# Nanobody edits against a Theionarchaea LysR family regulator

A tyrosine on a loop stood out as the only aromatic residue in this site on a LysR family transcriptional regulator from a Theionarchaea archaeon. The site also took in the end of a helix with its adjoining loop, and a helical face rich in glutamate. All structures and binding outcomes described here came from computation, and none was measured.

Target sequence: MKACCKIWLESYDGKFILGEGTAQLLHAIEEKGSLSEAARLREISYAHAWRKIREIEKNLGTKVVKRRRGGKSGGSSFLTGEGKALLEEYEQLKKSVEAALQV

Starting nanobody (VHH) sequence: QVQLVETGGGLVQPGGSLKLSCAASGSISVFNRLGWYRQAPGKQRELVATMTGRGDTKSEDSVKGRFTISRDNAKNTVYLQMNSLKPEDTAVYYCNAGLGLRVPLQYWGQGTQVTVSS

Predicted complex (target, then binder):
């Protein structure tokens, strides 16, 4: 049998910022350039994906996804500098924890 | 992008007190480090006081015992309480915040002037 973990980032007052599910959504946005395509890849509704992003942005106090003009079905979407930095922080933490669990 | 706005600067006599405020446009509870810096005319910007995200504080030796960093998370505001002010404390004071642990994104305010003179 194999050890597993769940990891996530919180603000210092305990608000959720980013976990594996949301990290995969942000990766999919970066890969597809579209929130609607990213939601499809993640097998969640567009509305659900949007709510997850808005909650992170509310708790963080800044945008993590920016949109390129023109798409009403989700159009072009990209990570902000904050979104990229947050995702990298999460992935480095994940690598460190997974290395510690290695058997 | 997070914005930081300093207020509370002004002219004060030696031995006086001021309290600087730094209002953030978002939650300050996400920052791994908060700080105050100052820059006097003709000098490099120097660190004055810091606070970690967990709330541990440190004031630099030049101001130790006189200046105290604090915060109010409900108001998303960082403070610098400045007591026993001296003419050498005359500077522009800047609020700083860092997001992230490894290579943090840095945010700076525009600064507020503090002048200590008779």
């Amino acid at each position: 049998m194999k050890a597993c973990c769940k990891i996530w980032l919180e603000s210092y007052d305990g608000k959720f910022i980013l976990g594996e599910g949301t990290a995969q959504l942000l990766h999919a946005i970066e890969e597809k350039g579209s929130l609607s395509e990213a939601a499809r890849l993640r097998e969640i509704s567009y509305a659900h994906a949007w709510r997850k992003i808005r909650e992170i942005e509310k708790n963080l106090g800044t945008k993590v996804v920016k949109r390129r003009r023109g798409g009403k079905s989700g159009g072009s979407s990209f990570l902000t500098g904050e979104g990229k930095a947050l995702l990298e922080e999460y992935e480095q933490l994940k690598k460190s924890v997974e290395a510690a669990l290695q058997v | 992008q997070v914005q930081l706005v300093e207020t509370g600067g002004g002219l004060v006599q030696p031995g006086g007190s001021l309290k600087l405020s730094c209002a953030a446009s978002g939650s300050i509870s996400v920052f791994n480090r908060l700080g105050w810096y100052r820059q006097a005319p003709g000098k490099q910007r120097e660190l004055v006081a810091t606070m970690t995200g967990r709330g541990d504080t440190k004031s630099e030796d030049s101001v130790k015992g006189r200046f105290t960093i604090s915060r109010d998370n409900a108001k998303n505001t960082v403070y610098l309480q400045m007591n026993s002010l001296k003419p050498e404390d005359t500077a522009v004071y800047y609020c700083n915040a860092g997001l992230g642990l490894r290579v943090p994104l840095q945010y700076w305010g525009q600064g507020t002037q503090v002048t200590v003179s008779s």

Residues were numbered sequentially along each chain, without an antibody numbering scheme. In the starting model, target Tyr12 met binder Ser29 and Asn32 of CDR1 and Arg54 of CDR2. Binder Val30 and Leu99 rested against target Leu60, while CDR3 ran along the helix carrying target Glu82, Ala85, Glu89 and Gln92. Each round edited the running best, and edits were carried forward only when they improved on it.

## CDR2 and the start of CDR1

Round 1 tried R54Y in CDR2, and computed binding stayed about level. The arginine had lain against target Tyr12, and the tyrosine did the same. Both have a flat group able to rest on an aromatic ring, which may be why they were interchangeable. The starting design remained the running best.

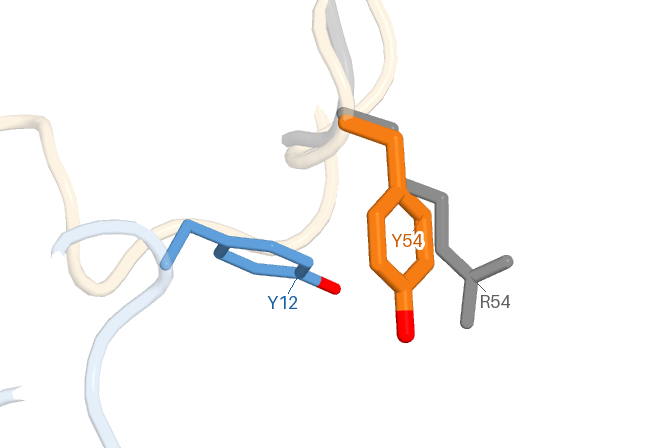
R54Y beside target Tyr12, with the old side chain in gray, the new one in orange and the target in blue. Dashes in these pictures mark polar contacts in a single prediction; the text follows the consensus of the predictions, so the two can differ.

In round 2, G26R in CDR1 sent computed binding down, and the edit was dropped. The glycine had only grazed target Gly61. The variant could not be placed reliably on the target, so there were no new contacts to explain the loss.

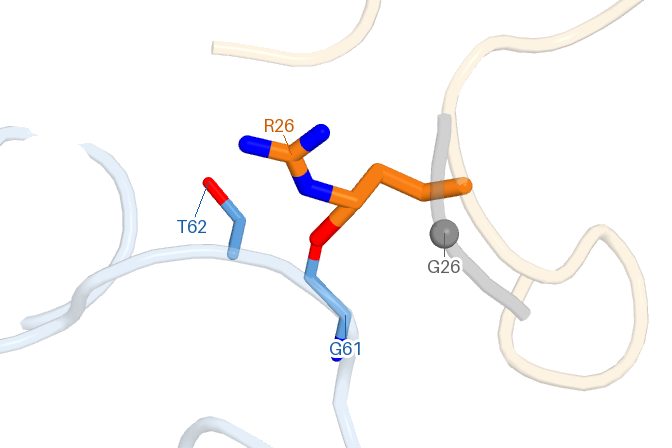
G26R with target Gly61 and Thr62.

## The Tyr12 loop and the acidic helix

Round 3 paired CDR1 and CDR3 edits in S29G+L101R, and computed binding went up. Binder Gly29 kept the main-chain hydrogen bond to target Tyr12 but gave up the serine's contacts with target Asp13. Binder Arg101 retained the leucine's packing and backbone hydrogen bond with target Glu89, adding a salt bridge to it and a hydrogen bond to Tyr12. A long, positive side chain plausibly suited that acidic neighbor, although neither edit was tested alone.

Elsewhere, binder Ser25 and Ser27 gained hydrogen bonds to the backbone of target Gly61 and Asn59, respectively, while binder Leu99 left target Leu60. This design became the running best.

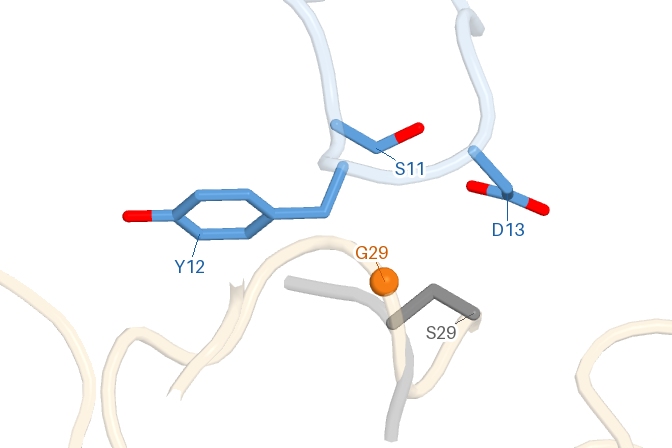
S29G beside target Ser11, Tyr12 and Asp13.

With S27Y+G53W in round 4, computed binding went down sharply. In CDR1, Tyr27 reached target Asp13 and Lys15, and its main-chain hydrogen bond moved from target Asn59 to Leu60. In CDR2, Trp53 pressed against target Tyr12, which the glycine had hardly reached. Binder Arg54 lost its packing with Tyr12, and binder Ser25 and Asn32 lost their hydrogen bonds. The bulky rings may have made their own contacts by displacing neighbors, and neither was kept.

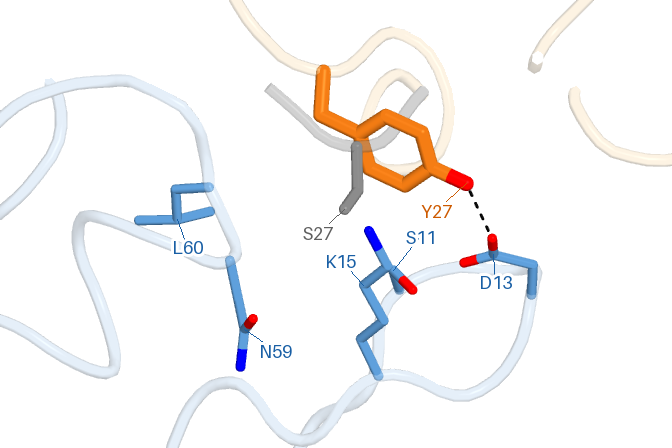
S27Y among target Ser11, Asp13, Lys15, Asn59 and Leu60.

Round 5 made the CDR3 edit R102F, which took computed binding up. The arginine had leaned only on target Gln92, whereas the phenylalanine lay across target Glu89, Gln92 and Leu93 and made a backbone hydrogen bond to Glu89. The ring probably suited the nonpolar surface formed by the leucine and the carbon stems of its polar neighbors. Binder Val103 also settled against target Ala85 and Glu88, though binder Asn32 and Arg101 lost their hydrogen bonds to target Tyr12. Phe102 was carried forward.

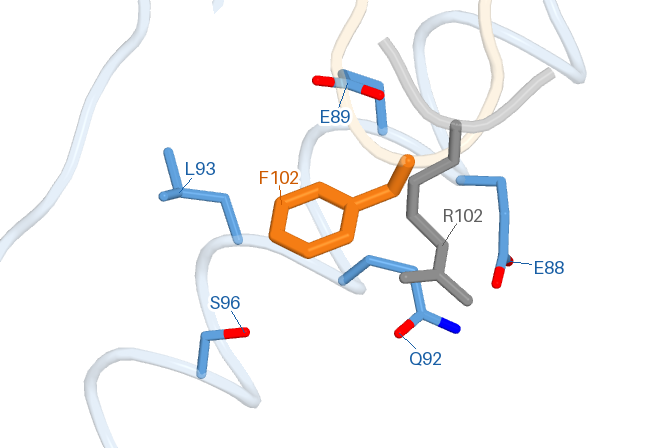
R102F with target Glu88, Glu89, Gln92, Leu93 and Ser96.

Round 6 introduced S27R+F102L, and computed binding went down. Binder Arg27 formed a salt bridge with target Asp13 and lay along target Asn59, Leu60 and Gly61, but binder Ser25 lost its hydrogen bond. Binder Leu102 kept only target Gln92 among the ring's former partners. The new salt bridge apparently could not offset these losses, and the running best stood.

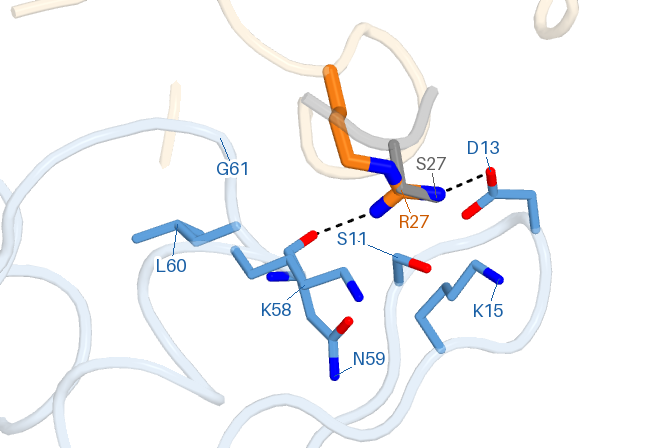
S27R with target Asp13, Asn59, Leu60, Gly61 and nearby residues.

## CDR1 and CDR2 around target Gly61 and Tyr12

After G26N+R54F in round 7, computed binding went far down. Binder Phe54 rested on target Tyr12 as the arginine had. Binder Asn26 touched target Gly61 and hydrogen-bonded to the backbone of target Leu60, where the glycine had only skimmed the surface. However, binder Ser25 and Ser27 lost their bonds to the target backbone, and binder Val2 came away from target Thr62. That pattern pointed toward position 26 without isolating it. Both edits were discarded.

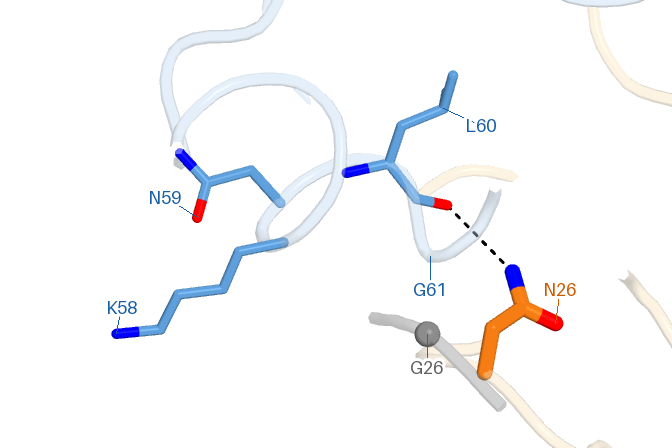
G26N next to target Lys58, Asn59, Leu60 and Gly61.

Round 8 tested N32I in CDR1 and left computed binding essentially unchanged. Isoleucine, like the asparagine in the running best, made only glancing contact with target Tyr12, so polarity seemed to matter little here. Binder Leu99 regained target Leu60 and binder Arg101 its hydrogen bond to Tyr12, while binder Ser27 lost its packing with target Asn59. The running best stayed as it was.

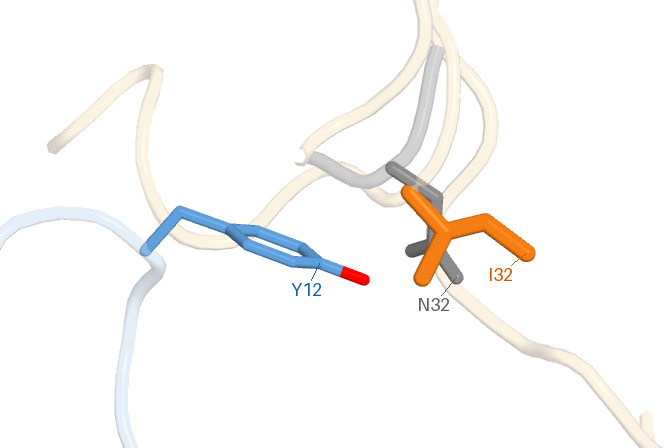
N32I beside target Tyr12.

## CDR3 along the acidic helix

Round 9 combined G29S+F102L, and computed binding went down steeply. The restored binder Ser29 touched target Asp13 again, but binder Ser25 and Ser27 lost the hydrogen bonds that had appeared in round 3. Binder Leu102 held target Glu89 and Gln92 without reaching Leu93. Glycine may have allowed a more favorable CDR1 shape, and phenylalanine fuller coverage of the helix, but their shares could not be separated. Neither edit was kept.

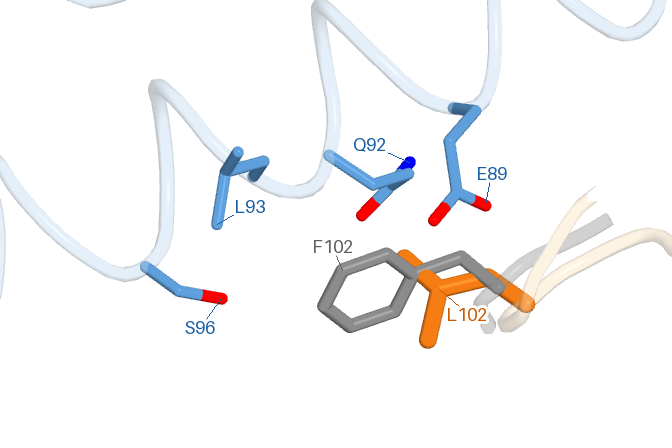
F102L with target Glu89, Gln92, Leu93 and Ser96.

G29N+G100R, in round 10, drove computed binding far down and was set aside. Binder Gly29 had shared a main-chain hydrogen bond with target Tyr12, and binder Gly100 had just brushed target Glu89. The variant gave no dependable model of the complex, so the cause remained open.

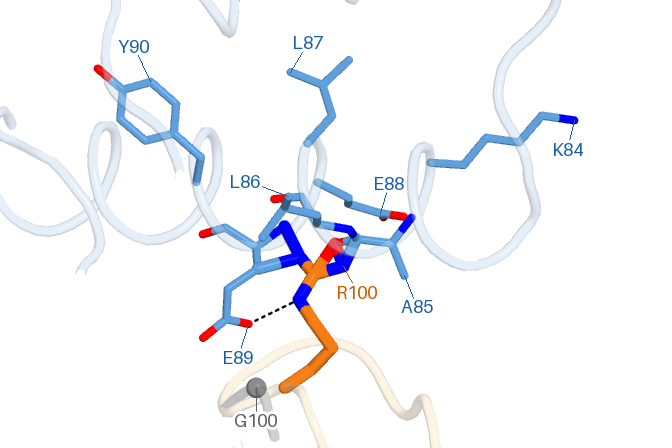
G100R beside the target helix from Lys84 to Tyr90.

In round 11 the edits were F102W+Y107H, and computed binding went down. Binder Trp102 reproduced the phenylalanine's contacts with target Glu89, Gln92 and Leu93, finding no new partner for its larger ring. At the end of CDR3, His107 had no stable contact, whereas Tyr107 had lain against target Glu82 and hydrogen-bonded to it. Either the extra bulk or the change at position 107 could have been responsible, and the pair was dropped.

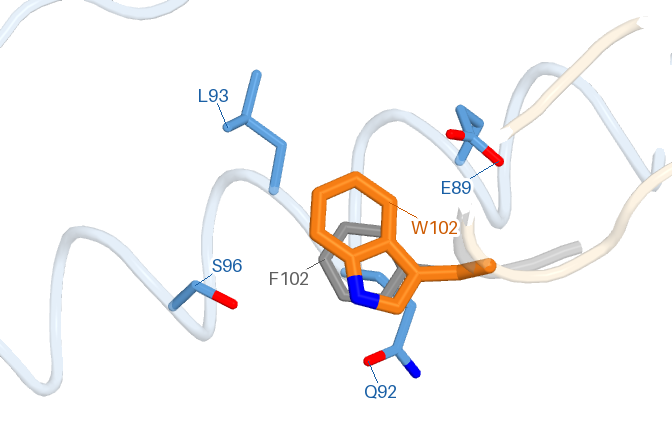
F102W with target Glu89, Gln92, Leu93 and Ser96.

Round 12 changed the same positions with F102T+Y107I, taking computed binding down by a large margin. Binder Thr102 scarcely reached target Gln92, and binder Ile107 scarcely reached target Glu82. These short, branched side chains probably could not cover the helix as the rings had. Binder Ser25 and Ser27 also lost their hydrogen bonds, and the running best was retained.

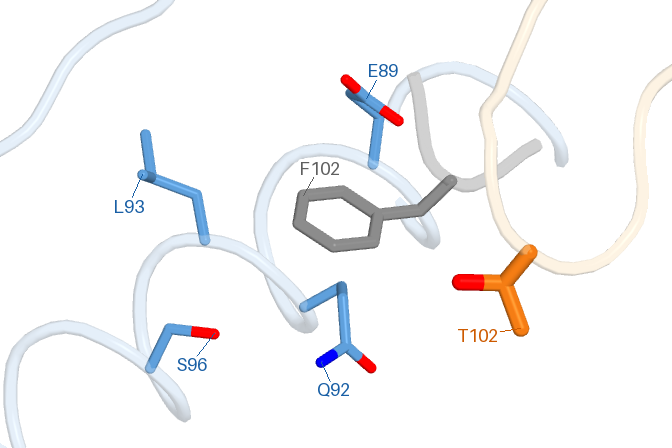
F102T with target Glu89, Gln92, Leu93 and Ser96.

Round 13 brought in N32I+G100F, and computed binding went up. Binder Ile32 stayed at the fringe of target Tyr12. Binder Phe100, replacing a glycine with almost no contact, spread over target Glu82, Ala85, Leu86 and Glu89, and binder Arg101 regained its hydrogen bond to Tyr12. Binder Leu105 no longer touched Ala85.

Because N32I alone had made no clear difference to the same running best, the gain most likely came from G100F. The ring appeared to fill a nonpolar patch of alanine and leucine between the glutamates. Both edits entered the running best.

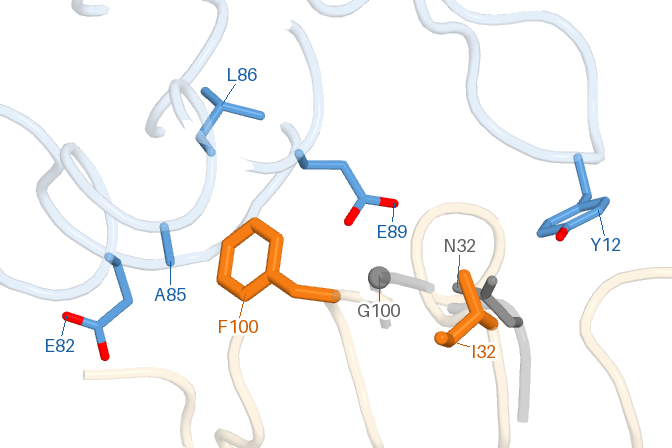
N32I+G100F with target Tyr12, Glu82, Ala85, Leu86 and Glu89.

With F100E in round 14, computed binding went down heavily. Binder Glu100 hydrogen-bonded to the backbone of target Leu86, but its packing shrank to target Glu89, whose negative charge now sat close to its own. Lost nonpolar coverage and charge repulsion probably both contributed, and the phenylalanine stayed.

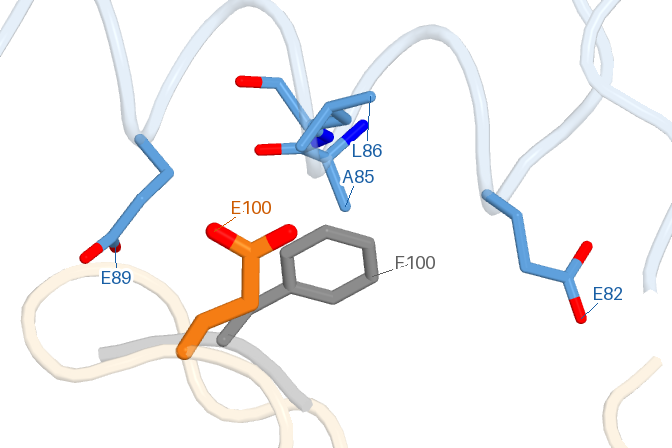
F100E among target Glu82, Ala85, Leu86 and Glu89.

Round 15 added positive charge through F100R+V103K, and computed binding went far down. Binder Arg100 made salt bridges with target Glu88 and Glu89 but lacked the ring's packing against target Glu82 and Leu86. Binder Lys103 found no lasting partner, whereas the valine had rested on target Ala85 and Glu88. Binder Tyr107 also lost its hydrogen bond. Complementary charge seemed a poor substitute for close nonpolar fit, and the pair was discarded.

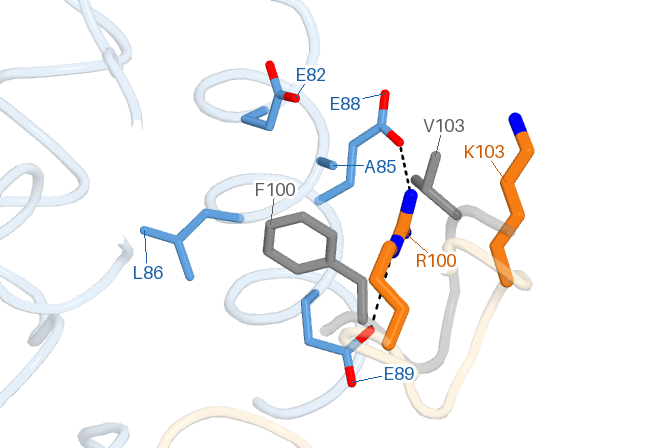
F100R+V103K with target Glu82, Ala85, Leu86, Glu88 and Glu89.

## Around target Tyr12 and Glu82

Under R54T+Y107F in round 16, computed binding held roughly steady. Binder Thr54 still met target Tyr12 despite its smaller size, and binder Ile32 moved against that ring too. Binder Phe107, lacking the hydroxyl, lost the hydrogen bond to target Glu82 and barely reached it. That bond therefore seemed dispensable, unless the edits offset each other. The running best did not change.

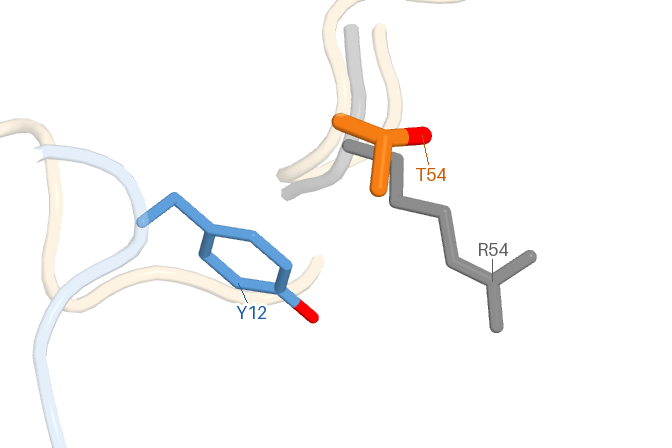
R54T beside target Tyr12.

Round 17 tried I32L, with no real movement in computed binding. The leucine sat against target Tyr12, which the isoleucine had only grazed, but binder Arg101 lost its hydrogen bond to the same residue. The changes may have balanced out, and Ile32 was retained.

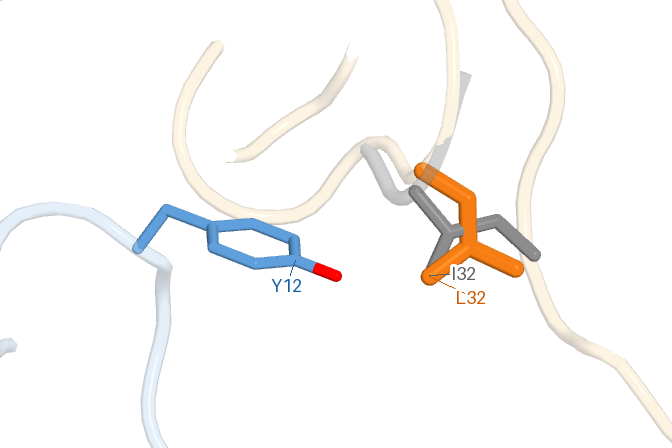
I32L beside target Tyr12.

## The target turn at Gly61

Round 18 applied G26R to the current running best, and computed binding went down sharply. Unlike the lightly touching glycine, the arginine lay against target Gly61 and hydrogen-bonded to its backbone. Binder Ser25 lost its own bond there, and binder Val2 left target Thr62. A new hydrogen bond from binder Ser27 to target Asp13 evidently did not compensate, and the edit was dropped.

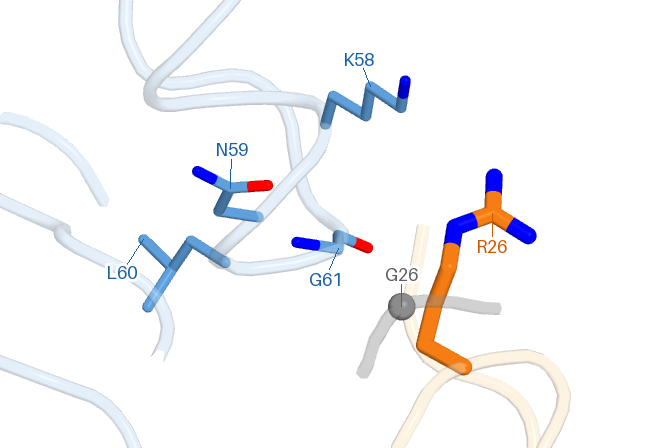
G26R next to target Lys58, Asn59, Leu60 and Gly61.

In round 19, G26K sent computed binding far down and was not kept. The lysine rested on target Gly61, while binder Ser25 lost both its packing and its hydrogen bond there, and binder Val2 again parted from target Thr62. Taken with the arginine and asparagine variants, this suggested that position 26 had little room for a side chain or needed a backbone shape that glycine adopts easily.

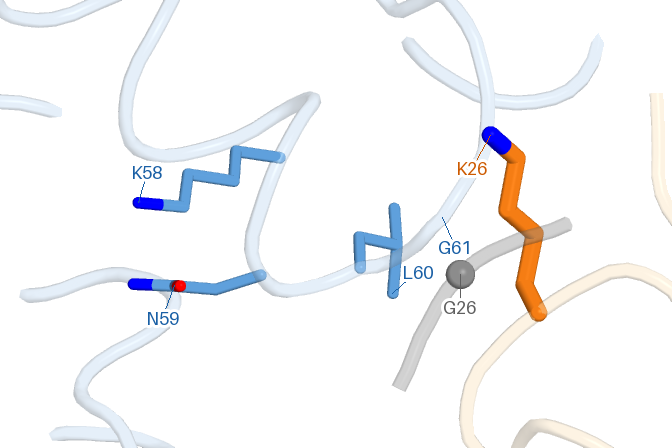
G26K next to target Lys58, Asn59, Leu60 and Gly61.

## The whole interface

The best design overall came from round 13 and carried S29G+N32I+G100F+L101R+R102F. Its computed binding was far above that of the start, and its interface was predicted with confidence.

Final nanobody sequence: QVQLVETGGGLVQPGGSLKLSCAASGSIGVFIRLGWYRQAPGKQRELVATMTGRGDTKSEDSVKGRFTISRDNAKNTVYLQMNSLKPEDTAVYYCNAGLFRFVPLQYWGQGTQVTVSS

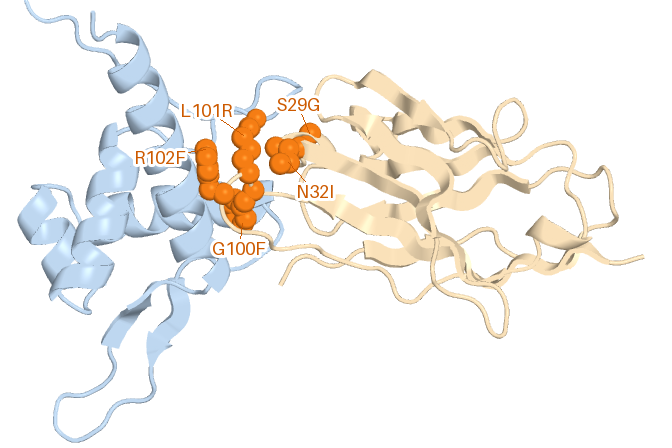
The final complex, with the target in pale blue, the binder in pale orange and the side chains that differ from the start as orange spheres.

On the acidic helix, the predictions favored nonpolar coverage with a well-placed positive charge. Binder Phe100 covered target Ala85 and Leu86, binder Phe102 reached target Gln92 and Leu93, and binder Val103 added packing alongside. Between the rings, binder Arg101 linked target Glu89 and Tyr12, though its benefit was seen only together with S29G. Designs with either charge at position 100, or with leucine, threonine or tryptophan at 102, all fared worse, although only F100E was tested alone.

In CDR1, the predictions favored small residues that let the main chain approach the target: Gly26, Ser27 and Gly29, with framework Ser25 bonded to target Gly61 and binder Val30 against target Leu60. Binder positions 32 and 54 tolerated varied side chains near target Tyr12, and position 107 appeared to accept phenylalanine for tyrosine. The changes the predictions most clearly argued against were replacing Gly26 and trading the ring at position 100 for a charge, even where the new side chain made a hydrogen bond or salt bridge of its own.